The target is a PqqD family protein from Lachnospiraceae: MEIKMTRKGDFVLRQIADEYVLIPYGATAEKMNQVLTLSETAAFIYEQTGDAVSAKEIAKRLGKAYDMPAEEVQEDVNAVLETFRNYGILERV

The starting design is an 87-residue minibinder: MTDEEGDEALDEFIELRDEAVELYKKLKKGKTKDPKILKRLNEVREELIEANEQIAIYYKSLGVDAPEYFKMDVEDVNEMYQEILNN

Backbone model:
Amino acid sequence: MEIKMTRKGDFVLRQIADEYVLIPYGATAEKMNQVLTLSETAAFIYEQTGDAVSAKEIAKRLGKAYDMPAEEVQEDVNAVLETFRNYGILERV
Amino acid sequence: MTDEEGDEALDEFIELRDEAVELYKKLKKGKTKDPKILKRLNEVREELIEANEQIAIYYKSLGVDAPEYFKMDVEDVNEMYQEILNN
């Protein structure tokens, strides 16, 4: 079974000037009040998780967006997704 | 304040912050301080302060302080404006 992630908690992703940030709101903000700064690549990956897509599909999308083979970015995608899960931003389906 | 109203305040803040940066870049690039751009930067700065107040109200309605990120952004725009005035 392929790894799938879905969004957990209330965050909005925004680009403000030259930074990408995840901003907690709603019930999530009651337990945390920190803005999380993301790399451009991490922000792209987070945007793909809106419909609970697989890590493999995210790697395909990232590879297409950056003109790279999906296999060359798969490990980076997996690492970013695991980091998000560890922070409680995503959960495994 | 509702989560939808909070999100609207956040979007307003972000739009104003982005505009402030663009105006600042234009003023730094020009040989002289264009008074129309400088006036708009100050208007954006004032509106950003008001938007930050709404953000603070939203988070207080949740029982918490707003993330320090927003206060720091307002301070950055204030510094941009002061830099242009002093140079």

The site on the target includes a stretch of strands, where the nonpolar V12, I16, V21 and I23 mix with the charged R14 and E19. Loops contribute A17, Y25, G26 and N33 to V35, and A29 and E30 are helical. The binder is built from helices and at first has no reliably modelled position on the target. All structures and changes in binding described here are computed, and none has been measured. Each trial makes one substitution in the baseline, which is the best design so far.

The first trial, R17→Y in helix 1 of the binder, is predicted to be strongly beneficial. The binder now takes up a well-defined position, with its new tyrosine against target I16 and A17. An aromatic ring probably suits this nonpolar patch better than a flexible, charged arginine does. The variant becomes the baseline.

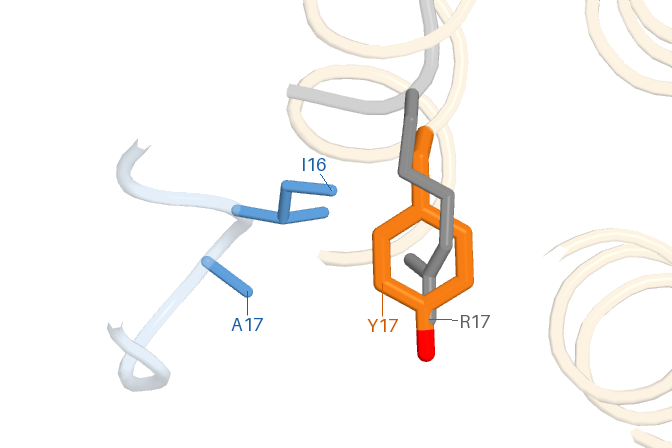
R17→Y beside target I16 and A17, with the old side chain in gray, the new one in orange and target residues in blue. Only one of the repeated predictions is pictured each time, with dashes for its possible hydrogen bonds; the discussion ignores those that don't recur across predictions.

L62→Y, in helix 2, is predicted to be neutral. The leucine rests on target G26, and the tyrosine keeps that contact while extending to target A27. There seems to be room for a larger side chain here, but touching more of the target does not by itself improve a design. The baseline keeps L62.

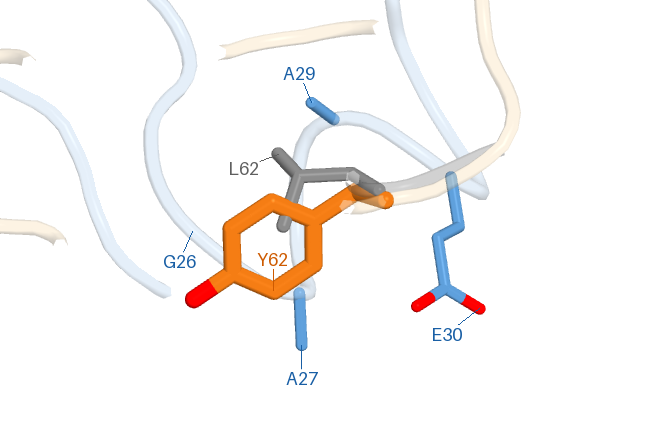
L62→Y with target G26, A27, A29 and E30.

In helix 3, Y69→M is predicted to be strongly deleterious. The tyrosine lies against target I16, V21 and V35 and forms a hydrogen bond with target E19. Methionine reaches the same nonpolar residues but loses the hydrogen bond, and the neighbouring binder residue F70 comes away from target V35. Hydrophobic character alone appears insufficient at this position, and Y69 stays.

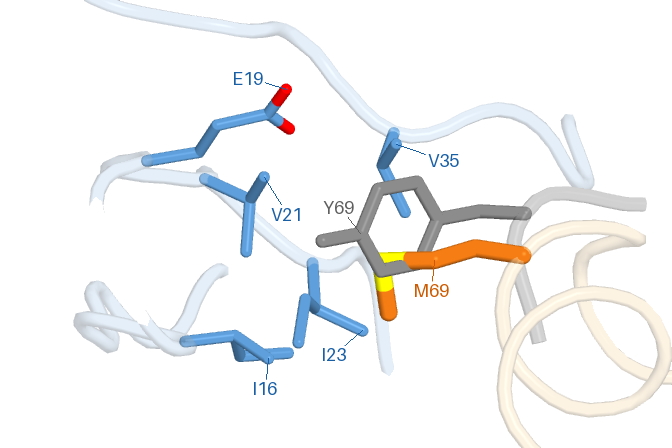
Y69→M among target I16, E19, V21, I23 and V35.

The prediction for Y59→M, in helix 2, is strongly deleterious. In the baseline, this tyrosine hydrogen bonds to the backbone of target P24 and sits against target A29. With methionine, the binder can no longer be placed with confidence. The substitution removes the ring and the hydroxyl together, so this trial alone cannot tell which matters more. Y59 is retained.

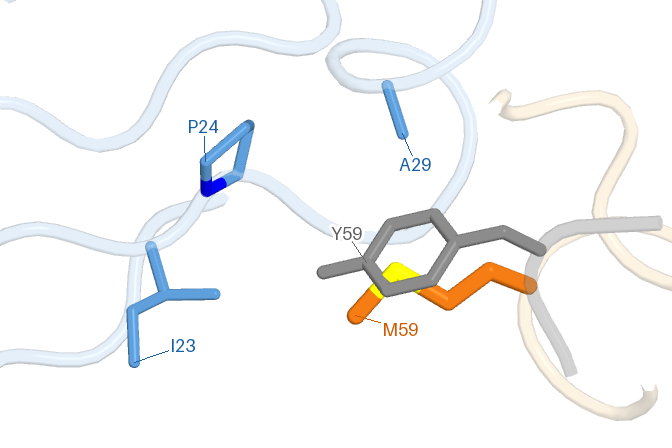
Y59→M laid onto the baseline pose, with target I23, P24 and A29.

D7→Y, in helix 1, is predicted to be deleterious and is not carried forward. The aspartate's salt bridge with target R14 gives way to contact between the new ring and target Y25. Elsewhere, binder Y58 loses its own contact with target Y25, while binder D65 gains a backbone hydrogen bond to target N33. The cost could come from the lost charge pair or from the bulky ring competing with binder Y58.

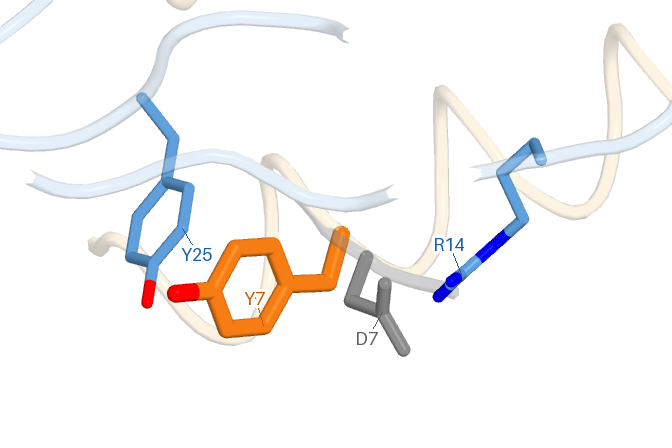
D7→Y near target R14 and Y25.

One turn along the same helix, D11→Q is predicted to be strongly deleterious. Binder D11 also forms a salt bridge with target R14, whereas glutamine only grazes the arginine. Binder F70 loses contact with target V35 as well. Since glutamine is polar but uncharged, the result suggests that the negative charge matters here, although the extra length may contribute. The baseline keeps D11.

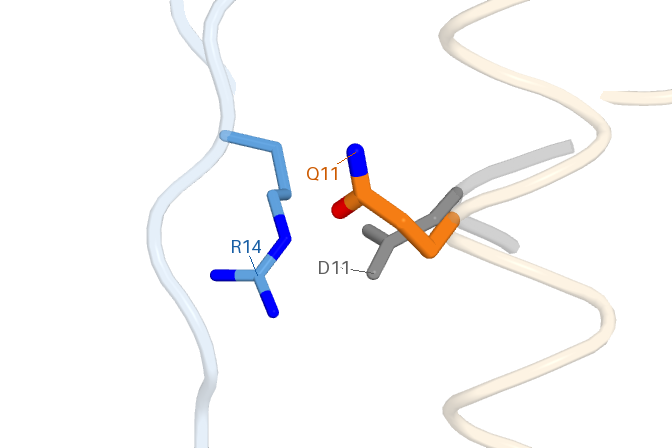
D11→Q beside target R14.

For Y58→I, in helix 2, the predicted effect is strongly deleterious. The tyrosine leans on target Y25 and hydrogen bonds to the backbone of target G26, and without it no dependable arrangement of the complex emerges. Isoleucine is shorter and has no side-chain group that can hydrogen bond, so it probably cannot hold this target loop in the same way. Y58 remains.

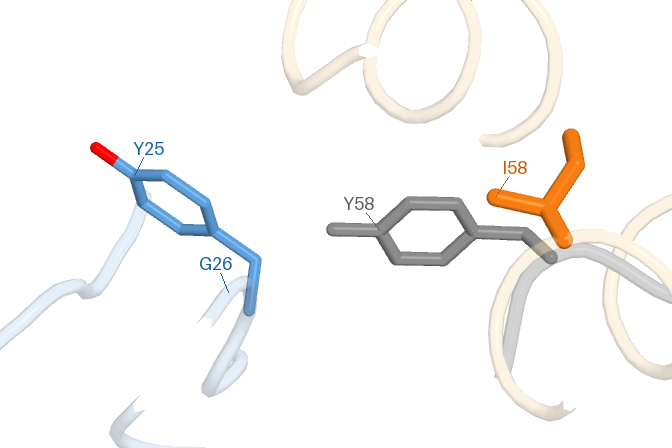
Y58→I superimposed on the baseline pose, with target Y25 and G26.

Y69→E returns to helix 3 and is predicted to be strongly deleterious. Glutamate keeps the contact with target V35 but gives up those with target I16, V21 and E19, and binder F70 again parts from target V35. A carboxylate is likely a poor match for a nonpolar patch bordered by another acid. Together with the methionine result, this suggests that the position needs both the ring's surface and a hydrogen bond donor. The tyrosine stays.

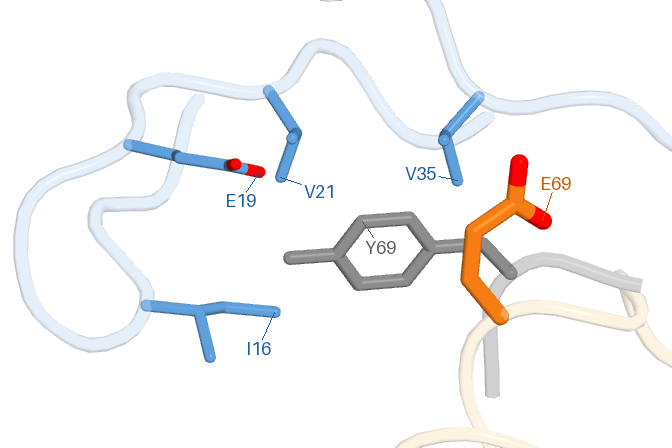
Y69→E with target I16, E19, V21 and V35.

D11→Y is predicted to be strongly deleterious. It removes the acid that pairs with target R14, and the binder's placement becomes uncertain. Neither an amide nor an aromatic ring stands in for this aspartate, which strengthens the inference that its salt bridge anchors the interface. The baseline is unchanged.

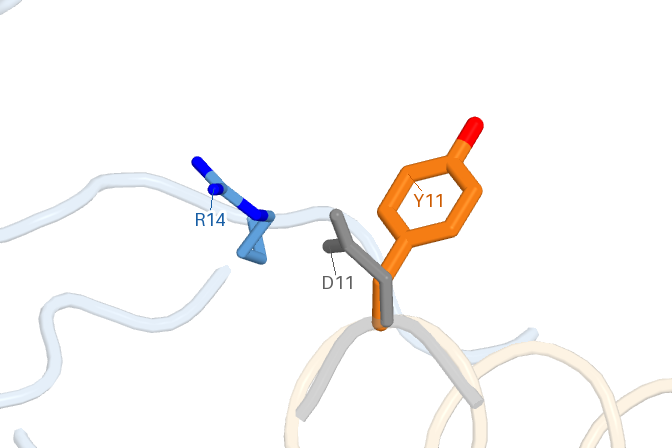
D11→Y laid onto the baseline pose, next to target R14.

D65→E, in the loop between helices 2 and 3, has a neutral predicted effect. Both acids only brush target N33. Lengthening the side chain by one carbon preserves the charge and brings no new interaction, so there is little reason to expect a difference. D65 is kept.

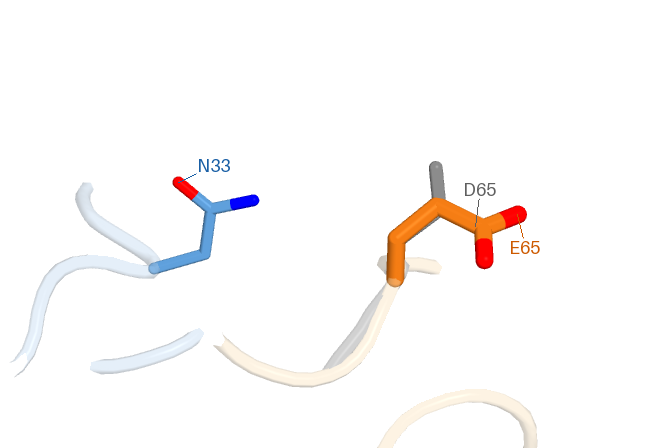
D65→E beside target N33.

Back in helix 1, I14→E is predicted to be strongly deleterious. The binder's isoleucine nestles against target R14 and I16, while the glutamate variant has no well-defined position on the target. A nearby arginine does not guarantee that an acid will fit. The likelier need here is nonpolar surface to cover target I16 and the hydrocarbon stem of the arginine, and the baseline retains its isoleucine.

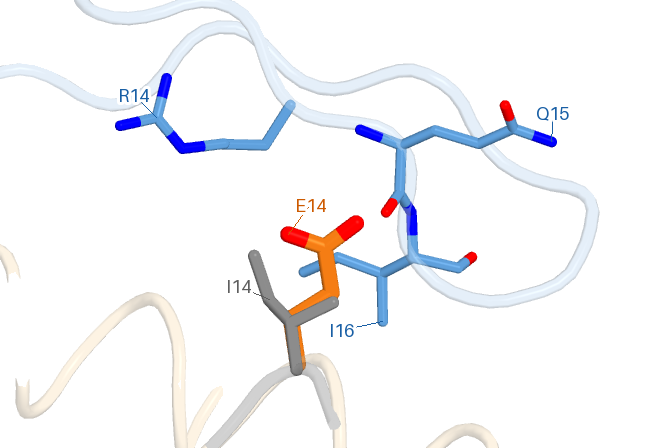
I14→E overlaid on the baseline pose, with target R14, Q15 and I16.

D18→N, also in helix 1, is predicted to be neutral. Aspartate and asparagine each hydrogen bond to the backbone of target A17. In contrast to binder position 11, the partner here carries no formal charge, which may explain why an amide serves as well as an acid. D18 stays in the baseline.

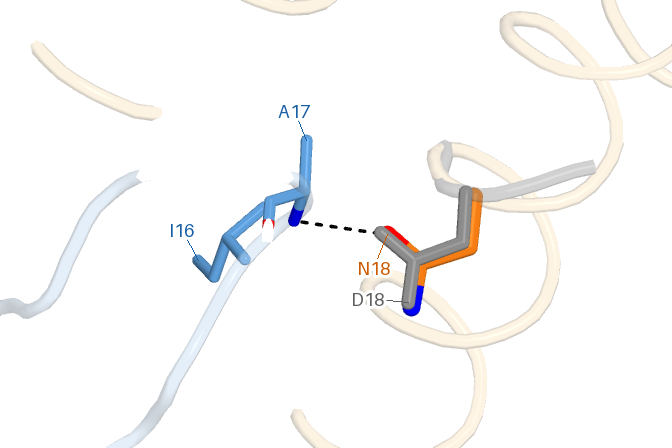
D18→N near target I16 and A17.

The substitution D73→K, in helix 3, is predicted to be beneficial. Aspartate makes only glancing contact with target I16, but lysine reaches target E19 and forms a salt bridge. The longer side chain and reversed charge seem to turn a nearly idle position into a partner for the target's acid. K73 joins Y17 in the new baseline.

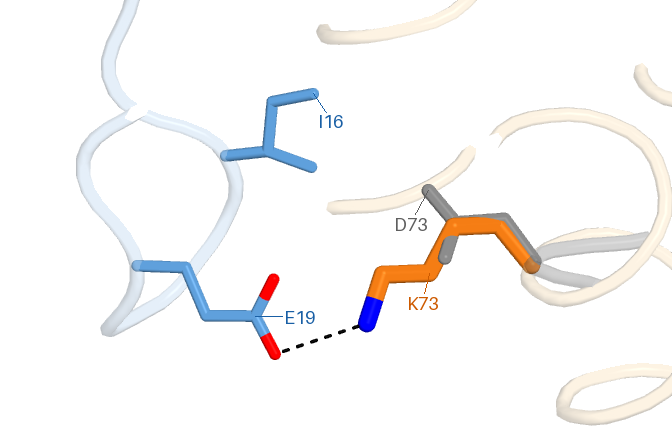
D73→K with target I16 and E19.

Against this baseline, D65→N is predicted to be neutral. Asparagine, like aspartate, hardly engages target N33. Neither extending this side chain nor removing its charge makes an appreciable difference, so it probably contributes little to the interface. The aspartate is left in place.

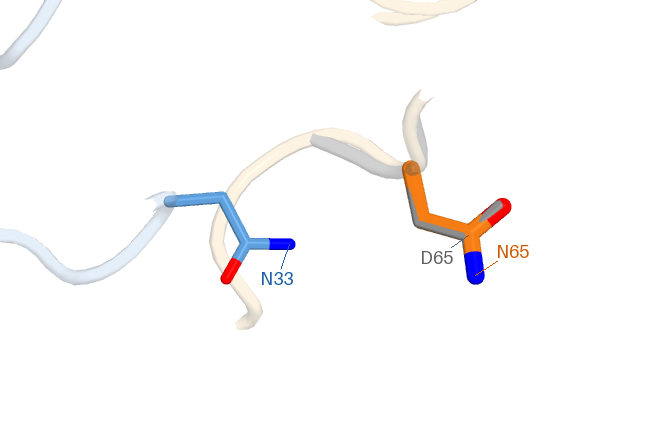
D65→N beside target N33.

P67→I, in the same binder loop, is predicted to be strongly deleterious. Proline fits against target N33, Q34 and V35, whereas isoleucine finds no lasting contact and the binder shifts on the target. The effects spread well beyond the loop: binder D7 loses its salt bridge with target R14, and binder Y58 loses both its contact with target Y25 and its hydrogen bond to target G26. P67 is retained.

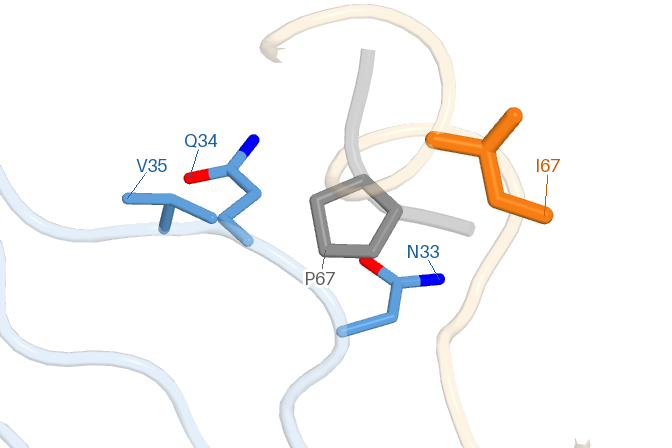
P67→I with target N33, Q34 and V35.

For P67→L, the prediction is strongly deleterious as well. Leucine also fails to settle on the target, and the binder moves again. Binder D65 comes to rest against target N33, but binder D3 and Y58 leave target Y25, and the hydrogen bond from Y58 to target G26 disappears. Both replacements are hydrophobic, so proline's value probably lies in its compact ring and the constraint it places on the loop's backbone. The baseline keeps it.

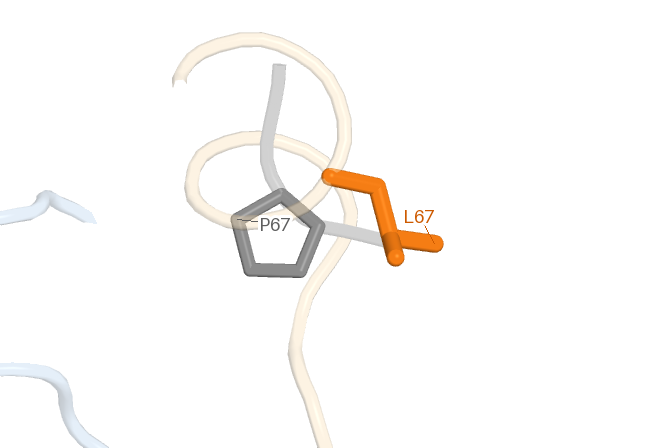
P67→L, with the old binder laid onto the new pose.

D7→I, in helix 1, is predicted to be beneficial. The salt bridge with target R14 is exchanged for nonpolar contact with target V12 and Y25, and binder D65 gains a backbone hydrogen bond to target N33. Tyrosine at this position, tried on an earlier baseline, loses the same bridge and gains the same hydrogen bond, so neither change explains the opposite outcomes. The likelier explanation is that isoleucine reaches target V12 while leaving binder Y58 in contact with target Y25. I7 is carried into the baseline.

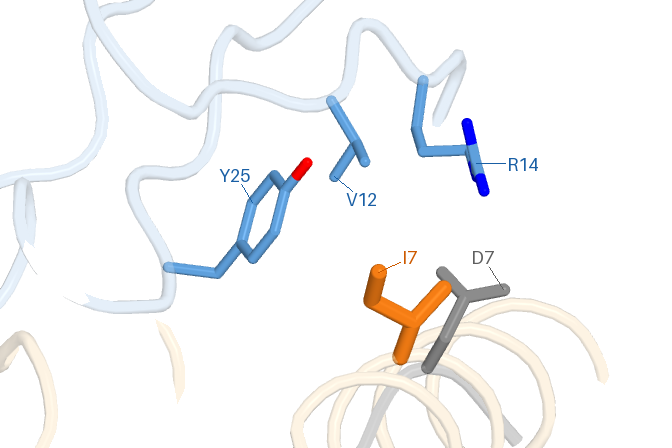
D7→I among target V12, R14 and Y25.

Y59→F is predicted to be neutral. Phenylalanine still sits against target A29 but, lacking the hydroxyl, makes no hydrogen bond to the backbone of target P24. Set beside the large predicted loss with methionine, this points to the aromatic ring as the important feature and to the hydrogen bond as dispensable. The baseline keeps Y59.

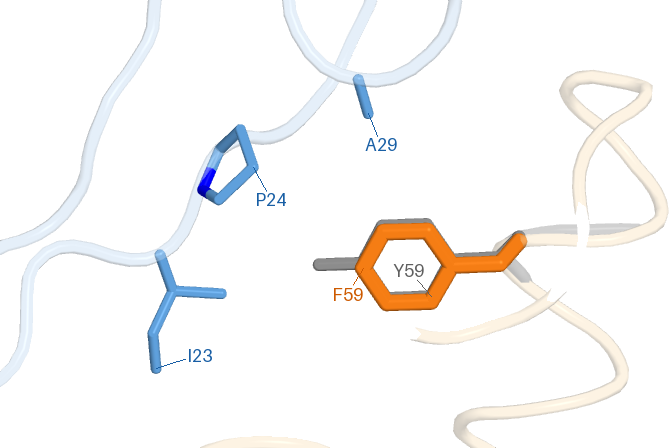
Y59→F with target I23, P24 and A29.

The best design overall combines R17→Y, D73→K and D7→I. It has a confidently modelled interface and is predicted to be a large improvement on the start.

Its sequence is: MTDEEGIEALDEFIELYDEAVELYKKLKKGKTKDPKILKRLNEVREELIEANEQIAIYYKSLGVDAPEYFKMKVEDVNEMYQEILNN

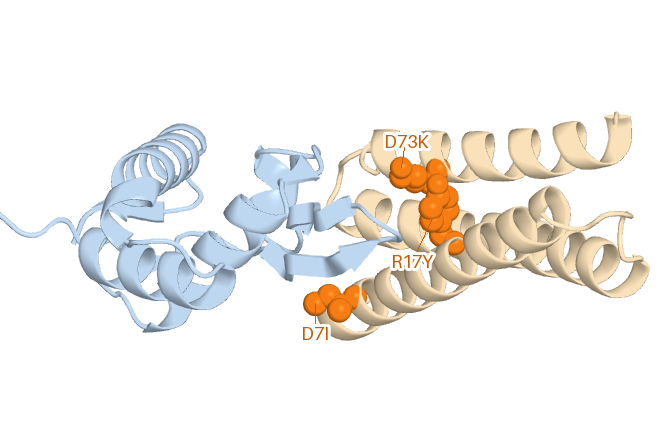
The whole final complex, with the target in pale blue, the binder in pale orange and the substituted side chains I7, Y17 and K73 as orange spheres.

The predictions favor a binder that covers this target's nonpolar strand residues with well-fitted hydrophobic side chains. Along helix 1, that means isoleucine at position 7 against target V12 and Y25, isoleucine at 14 against target R14 and I16, and tyrosine at 17 against target I16 and A17. In helix 3, tyrosine at 69 covers target I16, V21 and V35 while hydrogen bonding to target E19. Binder L10 and F70 add contact with target I23, though no trial tests them.

Around target residues 24 to 35, the predictions favor rings on the binder: tyrosine at 58, either tyrosine or phenylalanine at 59, and proline at 67. Charge is favored at specific places, with an acid at binder position 11 facing target R14 and a lysine at 73 facing target E19. Binder positions 18, 62 and 65 tolerate the substitutions tried without gaining from them.

The changes to avoid, on these predictions, are placing an acid at binder position 14 or 69, removing the charge at 11, replacing the interface tyrosines with nonaromatic side chains, and exchanging the loop proline for a larger hydrophobic residue. At position 7 a salt bridge is worth trading for compact nonpolar contact, but not for a bulky ring that appears to displace another binder residue from the target.